# A nanobody on the helices of a bacterial HPt domain

The target was a bacterial HPt domain-containing protein: MQPLLKKETIDTIRVLAGGNEHVIEELFQSFLKESKELLLDIRQAVDTEDWQKLQFDVHTLKGLCGTIGASALFEVCKILNDDLKQSNLSSADELTNEAQRIYEDLVVFIAKNYKVYYEA

The starting binder was a nanobody of 125 residues: EVQLVESGGGLVQPGGSLRLSCAASGFTFSSSDMSWVRQAPGKGLEWIGRIDSSGSTYYNPSLKSLVTISRDNSKNTLYLQMNSLRAEDTATYYCAKISFPKHDRSSGGGFGHYWGQGTTVTVSS

The site lay mostly on the target's helices. It included a largely hydrophobic stretch around Leu16, a patch formed by Leu27, Phe31, Leu64, Thr67 and Ile68, and a polar edge bearing Glu26, Ser30, Lys33 and Glu34. The nanobody met the Leu16 region with several framework residues and spread its CDR3 loop across the site. Numbering runs sequentially along each chain and follows no antibody scheme.

Nothing was measured in a lab: the structures, and the effect of every mutation, were computed predictions. Each step was compared with the parent, meaning the best design up to that point.

## Around the target's Leu16

The first step, Ala96Leu at the base of CDR3, was predicted to impair binding. The binder's Ala96 had only grazed the target's Leu16, and with leucine there the complex could not be modelled reliably. The larger side chain may have lacked room, although that is only an inference.

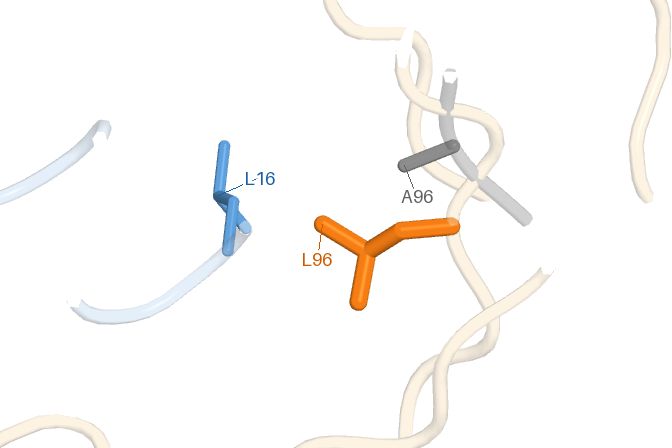
Ala96Leu is shown beside the target's Leu16, with the old side chain in gray, the new one in orange and the target in blue. Each close-up shows one of several predicted models, with close polar atoms joined by dashes; the text follows the consensus of the predictions, so the two can differ.

Ile98Pro also gave a poorer predicted binder. In the parent, Ile98 rested against the target's Leu16 and Ala17, matching one nonpolar surface to another. The variant had no dependable placement. Proline has a shorter reach and no backbone NH, so it could have cost packing, distorted the entry to the loop, or both.

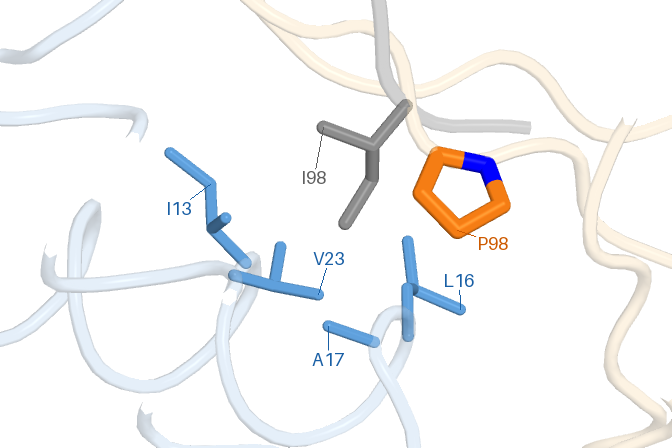
Ile98Pro is shown with the target's Ile13, Leu16, Ala17 and Val23.

## Across the target's Leu27

Phe100Ala left predicted binding about the same, and it was not kept. The binder's ring had covered the target's Val23, Glu26 and Leu27, and trimming it to a methyl group removed considerable hydrophobic surface. The variant's position on the target was uncertain, so the contacts could not explain this tolerance.

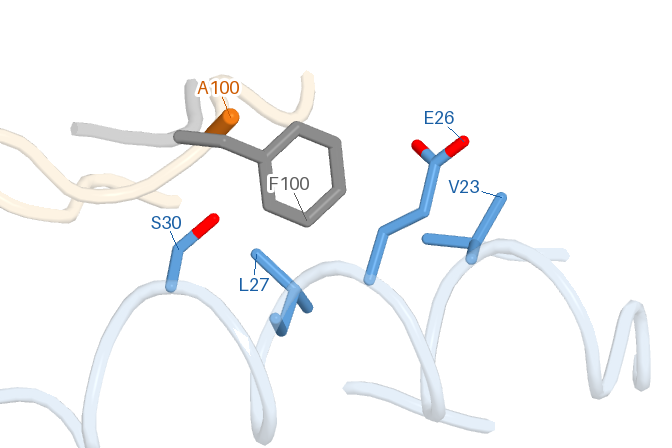
Phe100Ala appears with the target's Val23, Glu26, Leu27 and Ser30.

With Phe100Pro + Pro101Ala + Phe111Arg, the nanobody was predicted to bind more weakly. Besides losing the ring at 100, it gave up Pro101, which had lain against the target's Ser30 and Glu34, and Phe111, which had occupied the patch of Leu27, Phe31, Leu64, Thr67 and Ile68. No trustworthy arrangement emerged. A charged arginine would suit that greasy patch poorly, but any of the three mutations could have contributed.

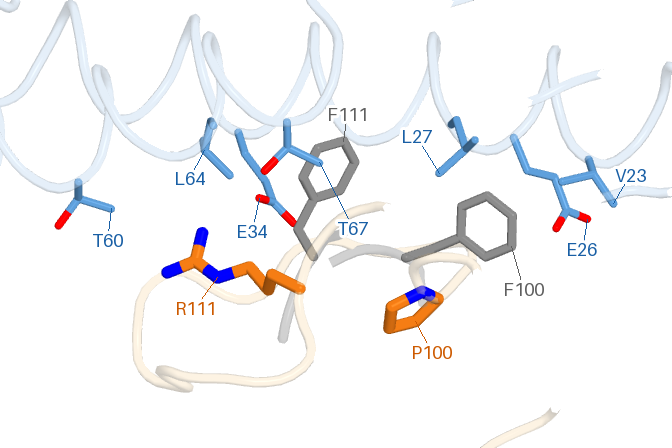
Phe111Arg and Phe100Pro are shown with target residues including Val23, Leu27, Leu64 and Thr67.

## Beside the target's Ile13

His113Tyr made no appreciable difference to predicted binding, so the starting design remained the parent. Histidine and tyrosine both leaned on the target's Ile13 and Leu16. Apparently one flat ring served about as well as the other near this end of CDR3.

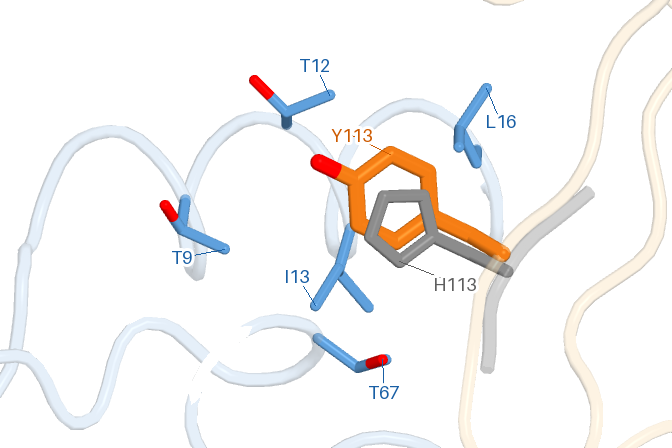
His113Tyr is shown with the target's Thr9, Thr12, Ile13, Leu16 and Thr67.

His113Pro was predicted to improve binding, and this variant became the parent. Proline touched the same target residues, Ile13 and Leu16, while the binder's Ser35 lost its hydrogen bond to the backbone of Leu16. No new contact accounted for the gain. A compact nonpolar ring may have suited those aliphatic neighbours better than either aromatic ring, or it may have steadied the loop.

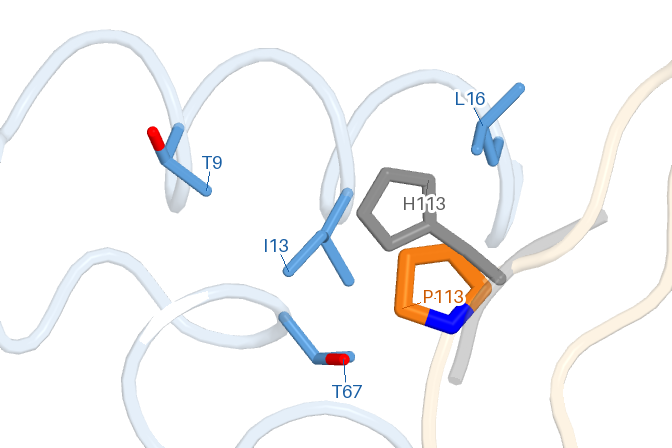
His113Pro is shown with the target's Thr9, Ile13, Leu16 and Thr67.

## Along the polar edge

Phe100Val + Lys102Ile produced a better predicted binder, and both mutations were carried forward. Valine stayed against the target's Glu26 and Leu27 but no longer reached Val23. The binder's Lys102, which had paired with the target's Glu26 in the starting design, had no consistent partner in this parent, and isoleucine found none either. The contacts left the gain unexplained, and this step could not separate the two mutations.

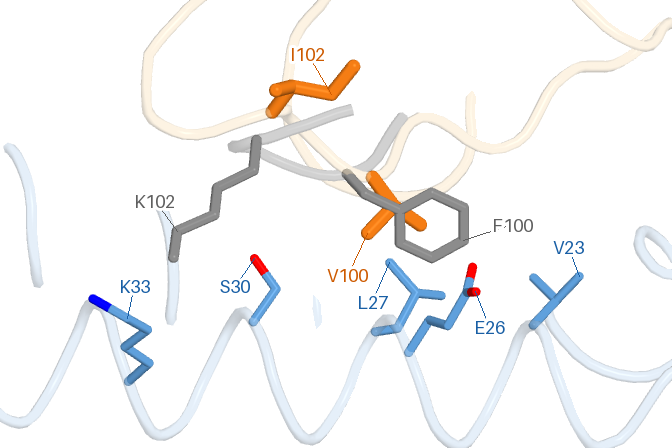
Phe100Val and Lys102Ile appear with the target's Val23, Glu26, Leu27, Ser30 and Lys33.

Ile102Lys, on its own, was predicted to impair binding severely. Yet the lysine formed a salt bridge with the target's Glu26, and the binder's Arg105 gained packing against the target's Leu38 and a salt bridge with Asp41. These attractive-looking contacts did not explain the loss. The comparison did show that isoleucine was favored over lysine in this version of the loop, and Ile102 stayed.

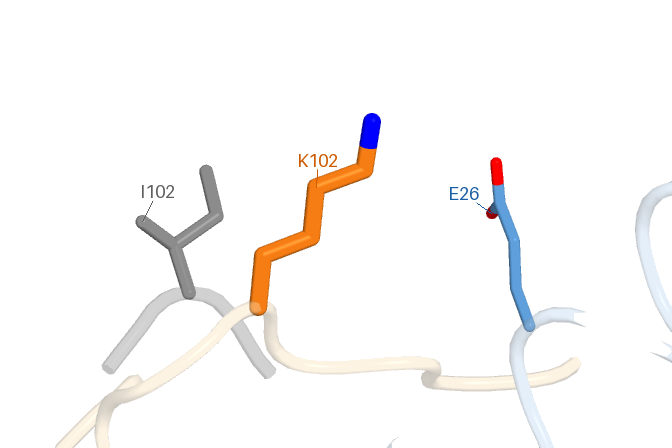
Ile102Lys is shown beside the target's Glu26.

Ala96Val + Pro101Gly + Ile102Lys was predicted to bind far more tightly and became the parent. Val96 settled against the target's Leu16, which alanine had only brushed. Gly101, like the proline before it, hardly met the target's Ser30, and Lys102 sat near the target's Lys33, a potentially repulsive pairing. Elsewhere, the binder's Pro113 regained a contact with Leu16 that had lapsed, and its Trp115 lost touch with the target's Thr12.

Since Ile102Lys alone had been harmful, the gain presumably depended on one or both of its companions. Valine may have filled a space too tight for leucine, and glycine may have let the loop take a shape that accommodated lysine. Neither was tested alone.

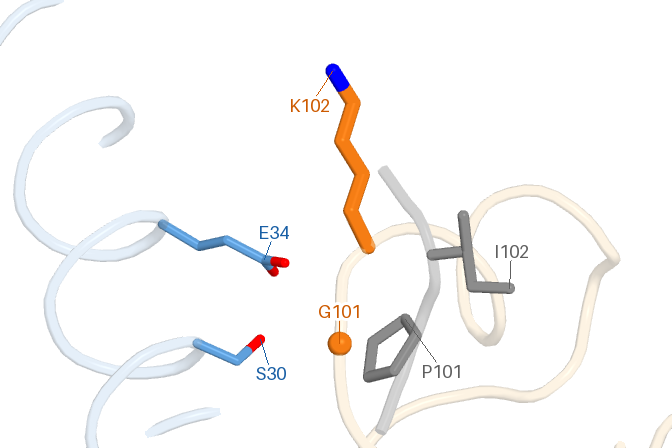
Ile102Lys and Pro101Gly are shown with the target's Ser30 and Glu34.

## Between the polar edge and the hydrophobic patch

Val100Phe + Arg105Leu + Phe111Leu gave a far poorer predicted binder. Phe100 reached the target's Val23 and kept Glu26, but lost Leu27. Leu105 still touched the target's Glu34, without the salt bridge that arginine had made. Leu111 held on to the target's Leu27, Phe31 and Thr67 but fell short of Leu64 and Ile68. An underfilled patch and a lost charge pair were both plausible causes.

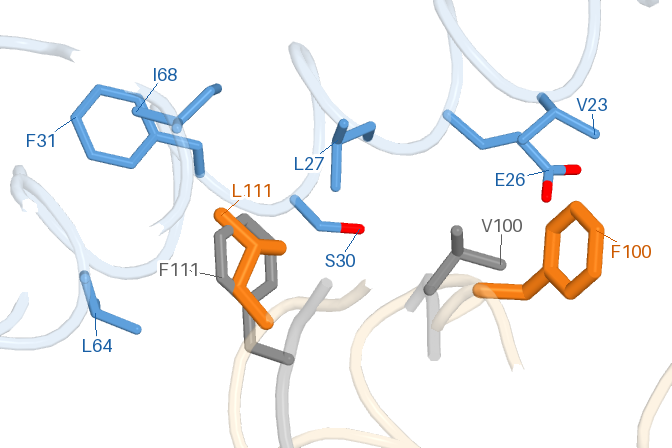
Phe111Leu and Val100Phe appear with target residues including Val23, Leu27, Phe31, Leu64 and Ile68.

Ser99Glu was predicted to impair binding. Neither side chain did more than skim the target's Leu27, but the binder's Phe111 shifted, leaving the target's Ile68 and meeting Ser30 and Glu34. The larger, charged residue may have acted indirectly, reshaping the loop and drawing the ring toward the polar edge.

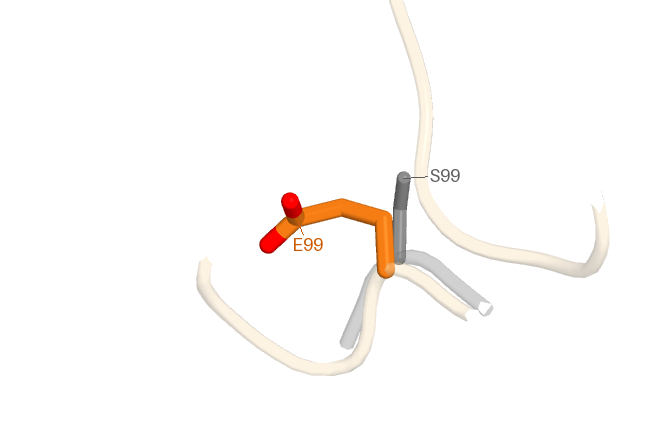
Ser99Glu is shown with no target residue close enough to be drawn.

After Lys102Arg, predicted binding was essentially unchanged, and lysine was retained. Lysine had sat near the like charge of the target's Lys33, whereas arginine made only glancing contact with Ser30. Both are long and positively charged, which may be why the exchange mattered so little.

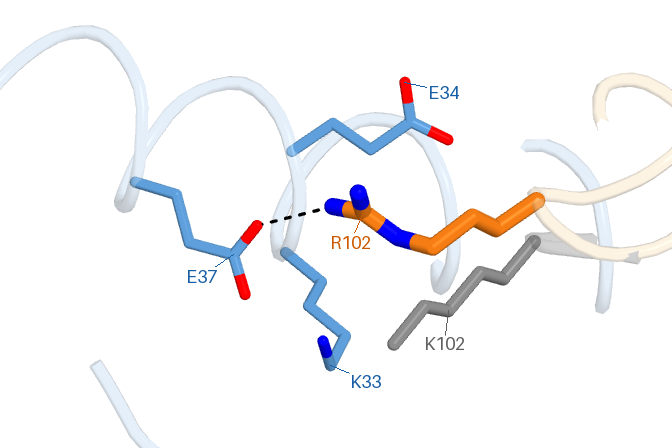
Lys102Arg is shown with the target's Lys33, Glu34 and Glu37.

Val100Phe, made alone, was predicted to improve binding and was carried forward. The ring kept valine's contacts with the target's Glu26 and Leu27 and added Val23, while a backbone hydrogen bond formed to Ser30. Fuller coverage of this helix was a likely reason, although alanine had been tolerated here in the starting loop, so the benefit seemed to depend on context. The result also pointed to Arg105Leu, Phe111Leu or their combination as the trouble in the earlier triple mutant.

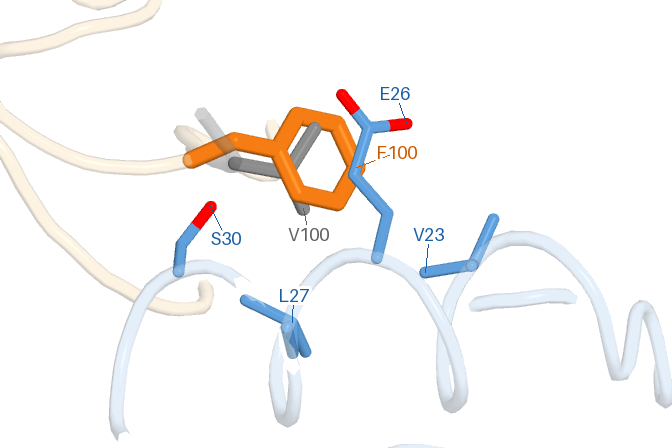
Val100Phe appears with the target's Val23, Glu26, Leu27 and Ser30.

## The CDR3 glycines and their neighbours

With Gly112Phe, the nanobody was predicted to bind far more weakly. Glycine had lightly brushed the target's Leu27 and Thr67, and the new ring did rest on Thr67. However, the binder's Ile98 came away from the target's Val23 and Leu27, and Phe111 again traded Ile68 for Ser30 and Glu34. The added bulk seemed to gain a local contact by displacing better ones.

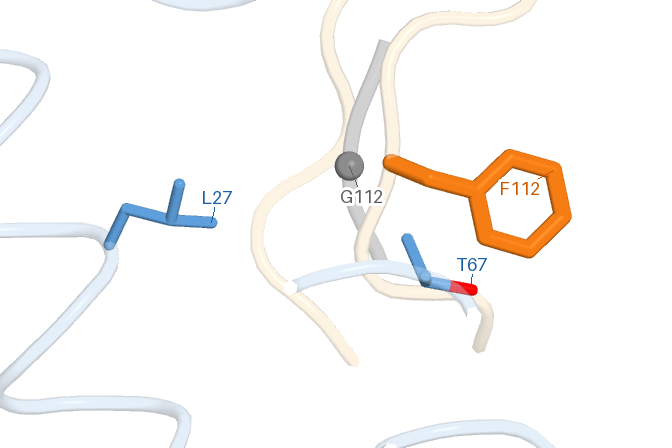
Gly112Phe is shown with the target's Leu27 and Thr67.

Gly101Arg was also predicted to impair binding sharply. In this parent, glycine scarcely reached the target's Glu34. Arginine lay against the target's Glu26 without forming a salt bridge, and the binder's Ile98 lost the target's Leu27. A nearby opposite charge apparently could not make up for disturbing the loop.

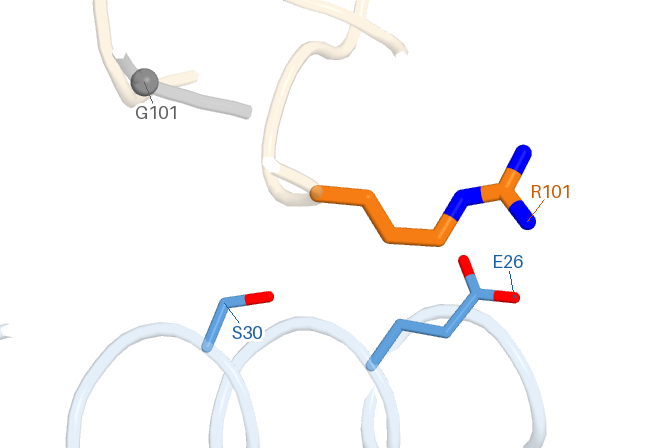
Gly101Arg is shown with the target's Glu26 and Ser30, with the old binder laid onto the new pose.

Gly101Phe + Phe111Ile made a far poorer predicted binder. Phe101 only grazed the target's Glu26 and Ser30. Ile111 kept Leu64 but gave up the rest of the hydrophobic patch for Ser30 and Glu34, and the binder's Lys102 lost a backbone hydrogen bond to the target's Glu34. Either bulk at 101 or the missing ring at 111 could have been responsible.

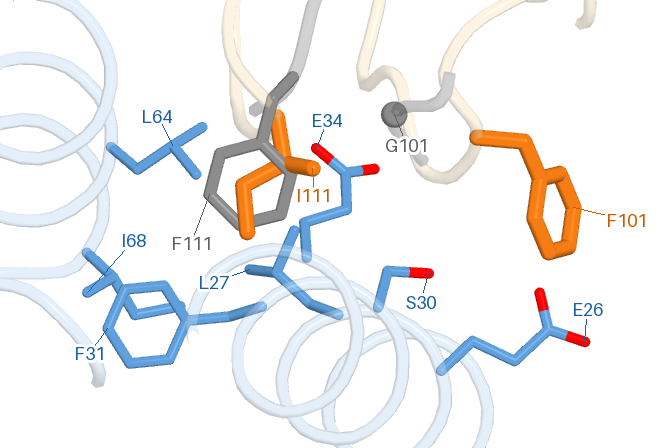
Phe111Ile and Gly101Phe appear with target residues including Glu26, Ser30, Phe31, Glu34 and Leu64.

## The interface as a whole

The best design was the parent left by the lone Val100Phe step: EVQLVESGGGLVQPGGSLRLSCAASGFTFSSSDMSWVRQAPGKGLEWIGRIDSSGSTYYNPSLKSLVTISRDNSKNTLYLQMNSLRAEDTATYYCVKISFGKHDRSSGGGFGPYWGQGTTVTVSS

It differed from the start by Ala96Val + Pro101Gly + His113Pro, since positions 100 and 102 had returned to their starting residues. It was predicted to bind far more tightly than the start, and its interface was modelled with confidence.

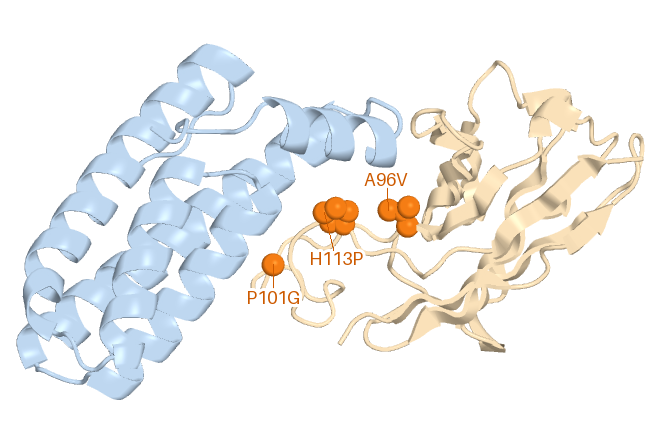
The whole complex is shown with the target in pale blue, the binder in pale orange and the side chains that differ from the start as orange spheres.

Around the target's Leu16, the predictions favored a close-fitting hydrophobic surface, supplied by the binder's Val37, Val96, Pro113 and Trp115, with Trp47 and Ile98 against the neighbouring Ala17. Proline at 113 was preferred to histidine, while the support for valine at 96 came only from a combined step.

Around the target's Leu27, they favored the binder's Ile98 and two aromatic rings: Phe100 reaching to Val23, and Phe111 spanning the patch as far as Leu64 and Ile68. Every variant that replaced Phe111 was a poorer predicted binder, though each carried other mutations too.

Along the polar edge, the binder's His103 rested on the target's Lys33, and its Lys102 met Glu34 and formed a salt bridge with Glu37. Arginine did about as well as lysine at 102, and isoleucine did better in an earlier loop, so charge pairing alone was a poor guide.

The predictions also favored keeping the binder small at Ser99, Gly101 and Gly112, and avoiding leucine at 96 and proline at 98. The recurring warning sign was a mutation that pulled Ile98 or Phe111 away from its hydrophobic partners, whatever new contact it offered in return.